Side-chain requirements for a nanobody against ribosomal protein bS6

The site studied here, on the bacterial small ribosomal subunit protein bS6, posed a mixed chemical problem. Its strands and adjoining loops presented nonpolar and aromatic side chains among acidic and basic ones, so a binder had to cover oily surface without leaving polar groups stranded. All structures and binding outcomes below came from prediction, and none was measured.

Target sequence: MRKYEGMIIIDPKLEEEKIKEKIEDVKKIIEKKGKIEKIDEWGKRQLAYPIKKREEGYYLVIEFEADGSVIQDLRKHMDIGTDYLRYMFIRR

Starting nanobody sequence: DVQLQASGGGSVQAGGSLRLSCVASQNISGLGYVGWYRQVPGSQRERVALIFDGLPAYAGSVEGRFTISRDNAKNSIYLQMNNLKPEDSAVYYCRAAGDDEYWGQGTQVTVSS

This is the structural model for those sequences.
Amino acid sequence: MRKYEGMIIIDPKLEEEKIKEKIEDVKKIIEKKGKIEKIDEWGKRQLAYPIKKREEGYYLVIEFEADGSVIQDLRKHMDIGTDYLRYMFIRR
Amino acid sequence: DVQLQASGGGSVQAGGSLRLSCVASQNISGLGYVGWYRQVPGSQRERVALIFDGLPAYAGSVEGRFTISRDNAKNSIYLQMNNLKPEDSAVYYCRAAGDDEYWGQGTQVTVSS
């Protein structure tokens, strides 16, 4: 198990309930093989440049411990469709 | 081993500006994450401004007032702080990360009303 930090930007045009679902999807993927330490929801923020024609994003930072394979599972999930505008994971 | 040296802090009156600098001892252009954090005594260190994968992001309390930038040619990370408020007083730490993470030693910012 290794410590990770993820920055995730969700489409701000989604309804609030759908944004919550997208956050829960991420949490469930992590919890299969890991443990969430902290979620820091920044909420809607201006983007420095447009992404997928959005000028805002719903930002969250998530700190977690997980098996190394969880990062690949997260990438696969977030690359499907357009609901996640951007993400990056770093090891701590 | 990468060392980060933070500087540029100081005392300023509310409404003023400061520019923080963070210089790395080695090339950090390959690290996709850089950021500035701040901490007041007795509190947890909080995220202030980040660049991740080329995208700047800001905490709500500083959005529109602070600007993060990096200059890979100078191995440096900057935080331009405008319209400073007493609530911005803290020790500011720079961070660079990828497969490993590195922290600066901090620089004190004090904003008086």

Residues were numbered sequentially along each chain, without an antibody numbering scheme. In the starting model, the binder's CDR2 lay across the target's Met7, Ile9, Trp42 and the loop from Leu47 to Tyr49. CDR3 met the target near Arg91, and the binder's Arg47 and Arg95 formed salt bridges with the target's Glu5. Each variant was built on the best design so far, called the baseline, and compared with it.

(1) The first mutation was aspartate 99 to glutamate, in CDR3, where the aspartate only grazed the target's Arg91. As far as binding the target went, it was predicted to be neutral, and it was not kept. Glu99 made a backbone hydrogen bond with Arg91, but this brought no evident advantage.

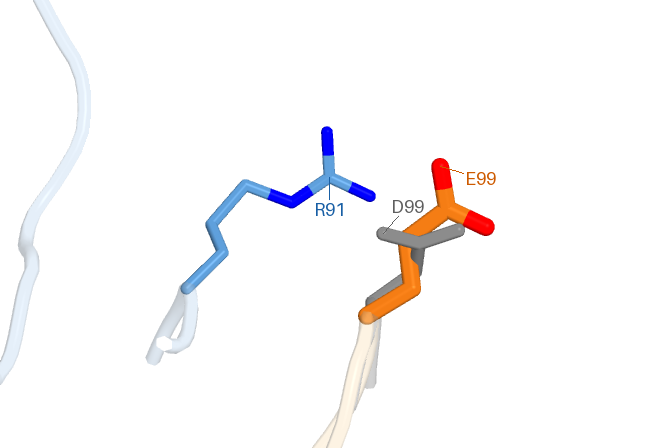
Aspartate 99 to glutamate beside Arg91, with the old side chain gray, the new one orange and target residues blue. Dashes in these pictures mark polar contacts in a single prediction; only those that persist from model to model count as bonds in the text.

(2) Aspartate 100 to arginine reversed the charge of a CDR3 residue with no steady target contact. Predicted binding improved, and the variant became the baseline. Arg100 merely brushed the target's Arg91, while the binder's Phe52 gained packing on the target's Tyr59 and its Glu63 lost a salt bridge to the target's Arg45. Removing an acid may have helped, but the contacts offered no clear explanation.

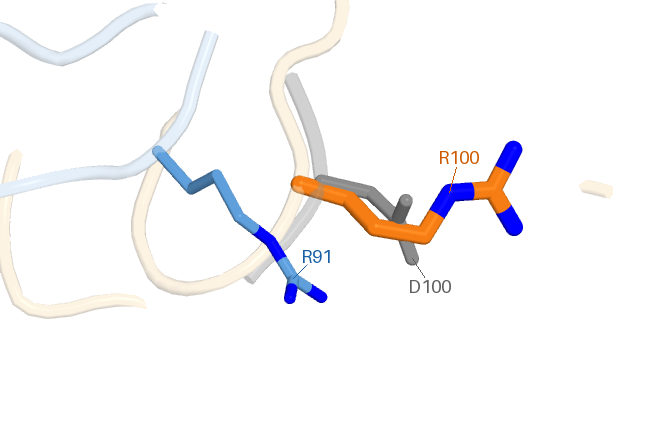
Aspartate 100 to arginine, with the target's Arg91.

(3) Alanine 97 to asparagine altered a CDR3 residue that rested on the target's Ile90. For this variant, the interface was computed to bind worse. Asn97 still touched Ile90, but the main-chain hydrogen bond between the binder's Gly98 and the target's Arg91 disappeared. A larger, polar group probably suited this nonpolar contact less well than a methyl.

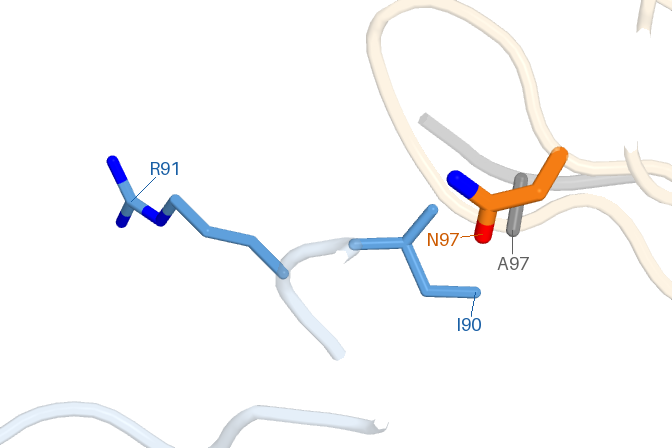
Alanine 97 to asparagine, with the target's Ile90 and Arg91.

(4) Glycine 32 to glutamate added an acid in CDR1, where the glycine made only glancing contact with the target's Met88. The mutation was predicted to be detrimental. Glu32 packed on Met88, but backbone hydrogen bonds from the binder's Asp53 and Gly98 to the target's Arg86 and Arg91, respectively, were lost. The added packing apparently could not offset a carboxylate without a polar partner.

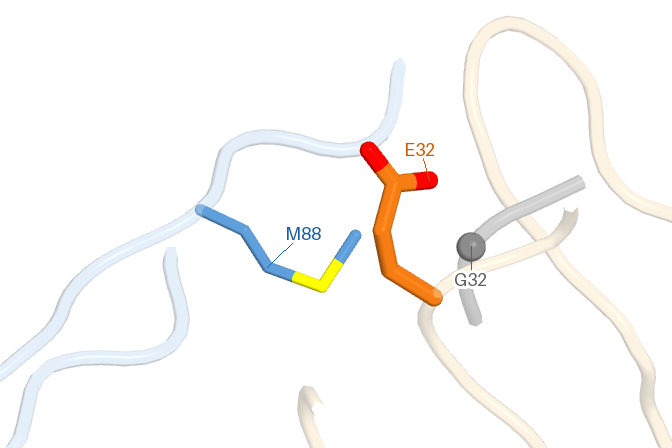
Glycine 32 to glutamate, with the target's Met88.

(5) Leucine 55 to phenylalanine enlarged a CDR2 residue that lay against the target's Tyr49 and Ile51. Modelled binding weakened relative to the baseline. The ring also reached the target's Ile9, Leu47 and Arg86, yet the binder lost its backbone hydrogen bonds at Asp53 and Gly98 and the packing of Glu101 on the target's Arg92. The extra bulk may have shifted the binder at the expense of these contacts.

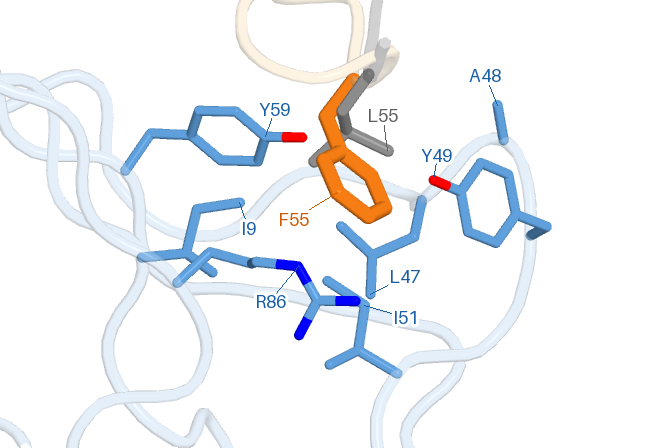
Leucine 55 to phenylalanine, among target residues including Leu47, Tyr49 and Ile51.

(6) Glycine 98 to isoleucine replaced the CDR3 residue whose main chain bonded to that of the target's Arg91. The resulting interface was expected to bind worse. Ile98 held no steady contact, and the binder's Glu101 left the target's Arg92. A β-branched residue may have disfavored the loop conformation that supported the bond.

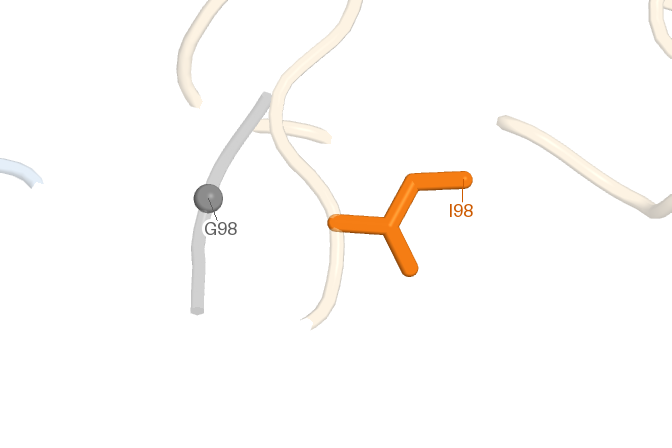
Glycine 98 to isoleucine, with the old binder laid onto the new pose and no target residue near enough to draw.

(7) Alanine 97 to tryptophan returned to the small residue on the target's Ile90. For binding, this mutation was predicted to be strongly detrimental. Trp97 lay on the target's Arg91 instead, and the binder's Gly98 and Glu101 lost their contacts. Together with the asparagine result, this suggested that there was little room above Ile90.

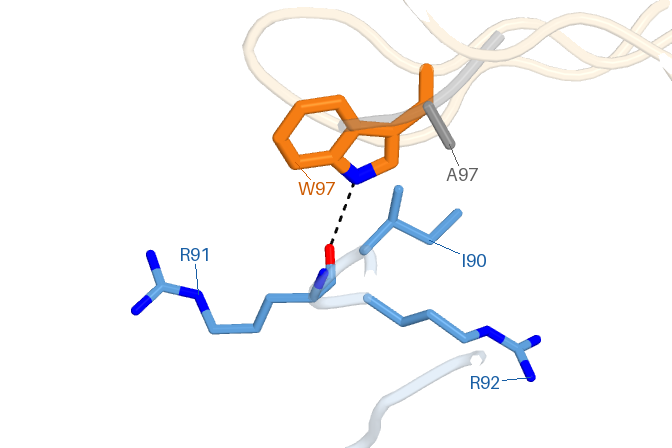
Alanine 97 to tryptophan, with the target's Ile90, Arg91 and Arg92.

(8) This variant combined leucine 55 to asparagine with glutamate 101 to aspartate. The leucine had touched the target's Tyr49 and Ile51, and the glutamate its Arg92. Predicted binding improved greatly, and both mutations entered the baseline. Asn55 packed on the target's Leu47 and Tyr49 and hydrogen-bonded to the backbone of Ala48 and Tyr49, while Asp101 settled on the target's Ile90. The binder's Asp53 and Gly98 gave up their backbone bonds. An amide seemed well suited to the target loop's main chain, although this variant alone could not apportion the credit.

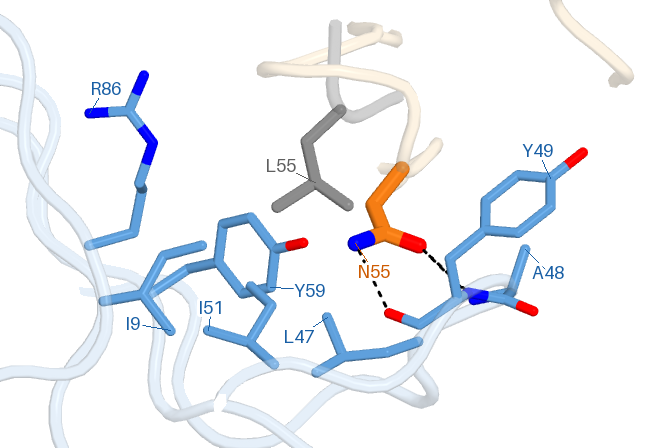
Leucine 55 to asparagine, among target residues including Leu47, Ala48 and Tyr49.

(9) Alanine 57 to methionine lengthened a CDR2 residue seated on the target's Trp42 and Tyr59. For this variant, the interface was computed to bind far worse. Met57 kept the same partners, and the binder's Arg47 came close to the like charge of the target's Lys38. The longer chain perhaps crowded a surface that alanine already fitted.

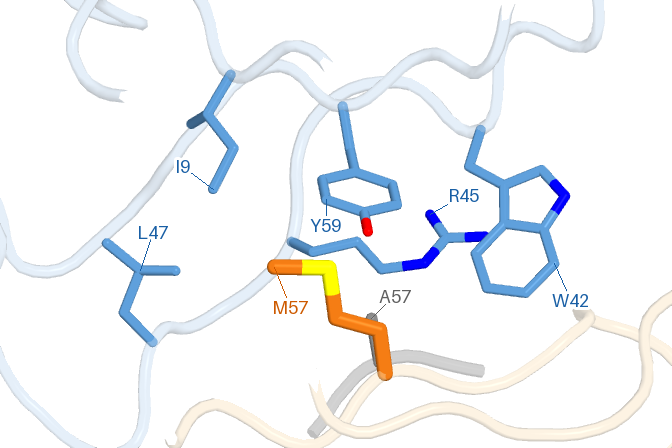
Alanine 57 to methionine, among target residues including Trp42 and Tyr59.

(10) Proline 56 to phenylalanine changed the CDR2 residue in contact with the target's Ala48. Its predicted effect on binding was strongly detrimental. Phe56 still touched Ala48 and nothing else changed in the contacts, which therefore did not explain the loss. Proline's constrained backbone may have helped to shape the loop.

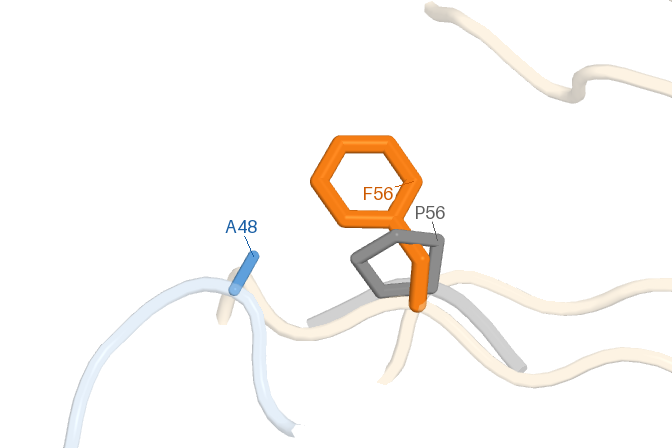
Proline 56 to phenylalanine, with the target's Ala48.

(11) Glycine 98 to arginine revisited a residue that by then only skimmed the target's Phe89 and Ile90. Computed binding was essentially unchanged, and the glycine stayed. Arg98 lightly touched those residues and Met88, while the binder's Asp99 gained a main-chain bond to the target's Arg91. Arginine may have been tolerated where isoleucine was not because it lacks β-branching, or because this baseline had no Gly98 bond left to lose.

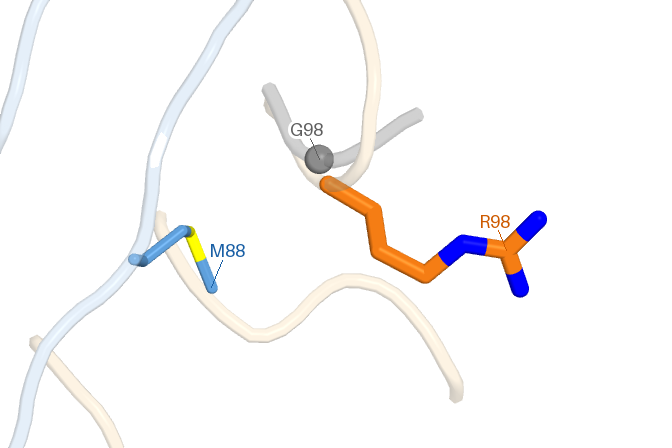
Glycine 98 to arginine, with the target's Met88.

(12) Glycine 32 to arginine placed a basic side chain at the CDR1 position bordering the target's Met88. The interface was predicted to bind better, and this variant became the baseline. Arg32 packed on Met88 and hydrogen-bonded to the backbone of the target's Tyr87, although the binder's Tyr33 left the target's Ile90. Glutamate had also reached Met88, on an earlier baseline, so the likely advantage was arginine's ability to donate a hydrogen bond to a main-chain carbonyl.

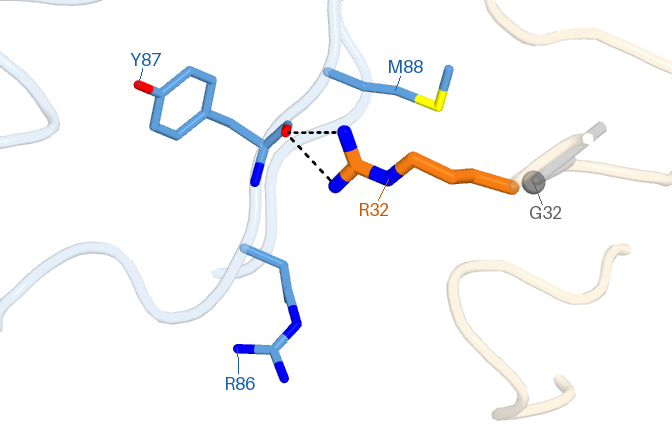
Glycine 32 to arginine, with the target's Arg86, Tyr87 and Met88.

(13) Asparagine 55 to leucine restored the original residue in place of the amide bonded to the backbone of the target's Ala48 and Tyr49. As far as binding went, the reversion was modelled as detrimental. Leu55 packed on the target's Leu47, Ala48, Tyr49 and Ile51, but its side chain could not form hydrogen bonds. This isolated a benefit of Asn55 and, with the phenylalanine result, suggested that polar pairing mattered more here than nonpolar coverage.

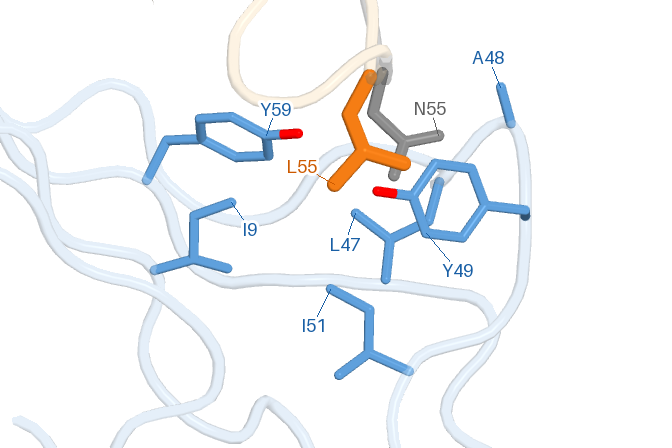
Asparagine 55 to leucine, among target residues including Ala48, Tyr49 and Ile51.

(14) Phenylalanine 52 to tyrosine added a hydroxyl to the CDR2 ring that lay among the target's Met7, Ile9, Arg86, Tyr87 and Met88. Predicted binding stayed about level with the baseline, so phenylalanine was retained. Tyr52 preserved the packing and hydrogen-bonded to the backbone of Met7, Tyr87 and Met88. Those bonds perhaps only repaid the cost of stripping water from the hydroxyl.

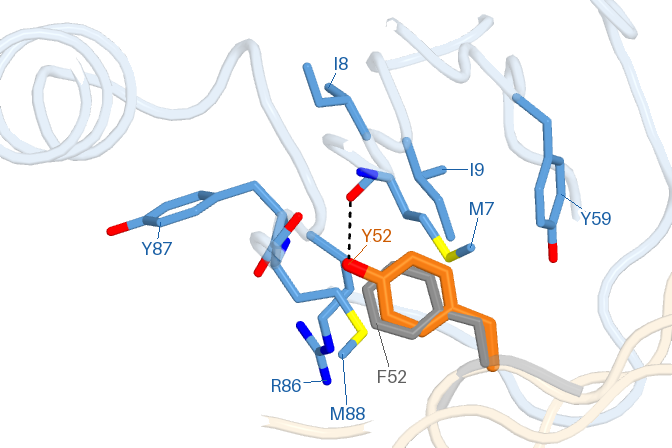
Phenylalanine 52 to tyrosine, among target residues including Met7, Ile9, Tyr87 and Met88.

(15) Phenylalanine 52 to lysine exchanged the same well-packed ring for a flexible, charged chain. The variant was computed to bind far worse. It could not be placed reliably on the target, so no contacts could be assigned. A positive charge was presumably ill suited to a largely nonpolar patch beside the target's Arg86.

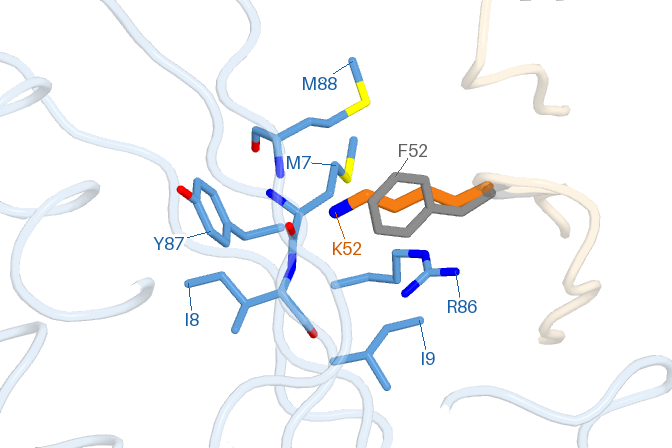
Phenylalanine 52 to lysine, with the variant laid onto the earlier design's pose near target residues including Met7, Ile9 and Arg86.

(16) Phenylalanine 52 to methionine was paired with arginine 95 to tryptophan, removing both that ring and a CDR3 salt bridge to the target's Glu5. Together they were predicted to be strongly detrimental. Again the binding arrangement was uncertain. Loss of aromatic packing, of the charge pair or of both could have been responsible.

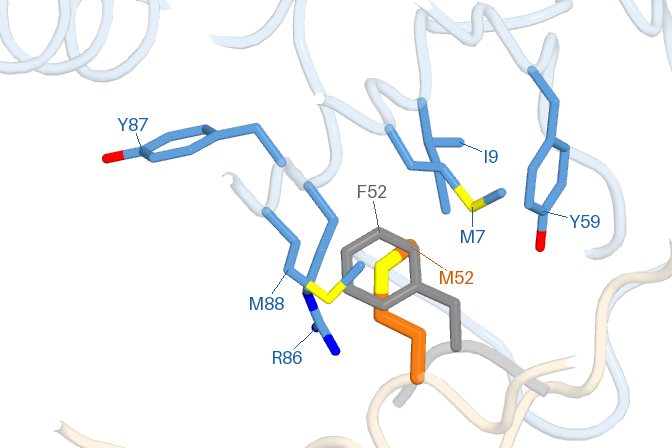
Phenylalanine 52 to methionine, among target residues including Met7, Ile9 and Met88.

(17) Alanine 57 to lysine introduced a charge where the methyl group met the target's Trp42 and Tyr59. Modelled binding weakened greatly. Lys57 kept those partners but also pressed against the target's like-charged Arg45, which lost its backbone hydrogen bond with the binder's Tyr58. The binder's Ala59 also left Trp42. Repulsion probably compounded the crowding.

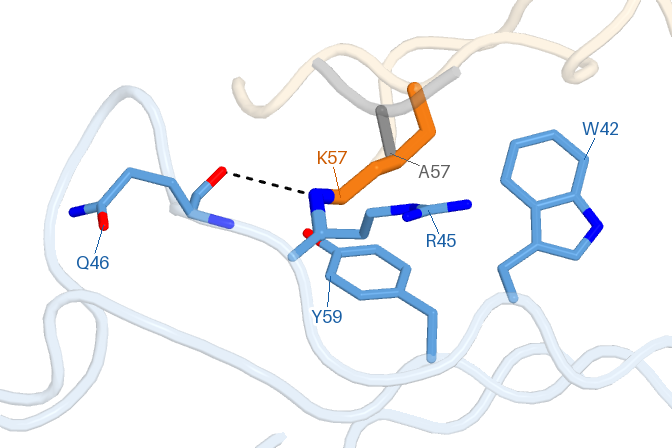
Alanine 57 to lysine, with the target's Trp42, Arg45, Gln46 and Tyr59.

(18) Alanine 57 to tyrosine put an aromatic ring at the same contact with the target's Trp42 and Tyr59. The interface was expected to bind worse, and the alanine remained. Tyr57 additionally reached the target's Ile9, Arg45 and Leu47, while the binder's Arg47 again neared the target's Lys38. This broader packing may have partly offset the crowding, since tyrosine cost less than methionine or lysine despite its size.

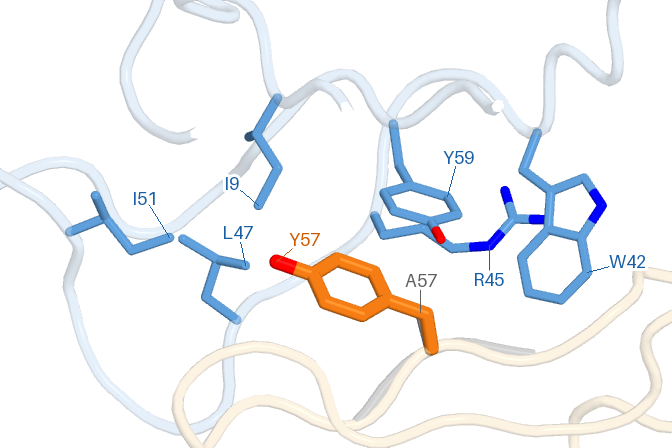
Alanine 57 to tyrosine, among target residues including Trp42, Arg45 and Tyr59.

The best design overall was variant 12, which carried glycine 32 to arginine, leucine 55 to asparagine, aspartate 100 to arginine and glutamate 101 to aspartate. It was predicted to bind far better than the starting nanobody, and its interface was modelled with confidence.

Final sequence: DVQLQASGGGSVQAGGSLRLSCVASQNISGLRYVGWYRQVPGSQRERVALIFDGNPAYAGSVEGRFTISRDNAKNSIYLQMNNLKPEDSAVYYCRAAGDRDYWGQGTQVTVSS

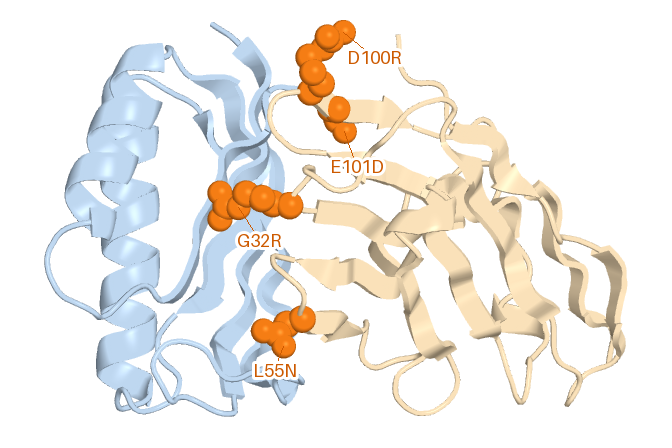
The final complex, with the target pale blue, the binder pale orange and the side chains that differ from the start shown as orange spheres.

Overall, the predictions favored an aromatic ring at binder position 52, over the target's Met7, Ile9 and Met88, flanked by side chains that hydrogen-bonded to target backbone: asparagine at 55 for Ala48 and Tyr49, and arginine at 32 for Tyr87. They favored proline at 56 and alanine at both 57 and 97, the alanines facing the target's Trp42 and Ile90, respectively. Arginine was preferred to aspartate at binder position 100 for unclear reasons, and Asp101 was never assessed alone. Salt bridges from the binder's Arg47 and Arg95 to the target's Glu5 were present at both start and finish, though their separate value was not established.

The changes to avoid, by the same predictions, were larger residues at binder positions 56, 57 and 97, lysine at 52 or 57, glutamate at 32, nonpolar bulk at 55 and isoleucine at 98. Touching more of this target was not enough, and the predictions favored a close fit with polar groups placed to meet its main chain.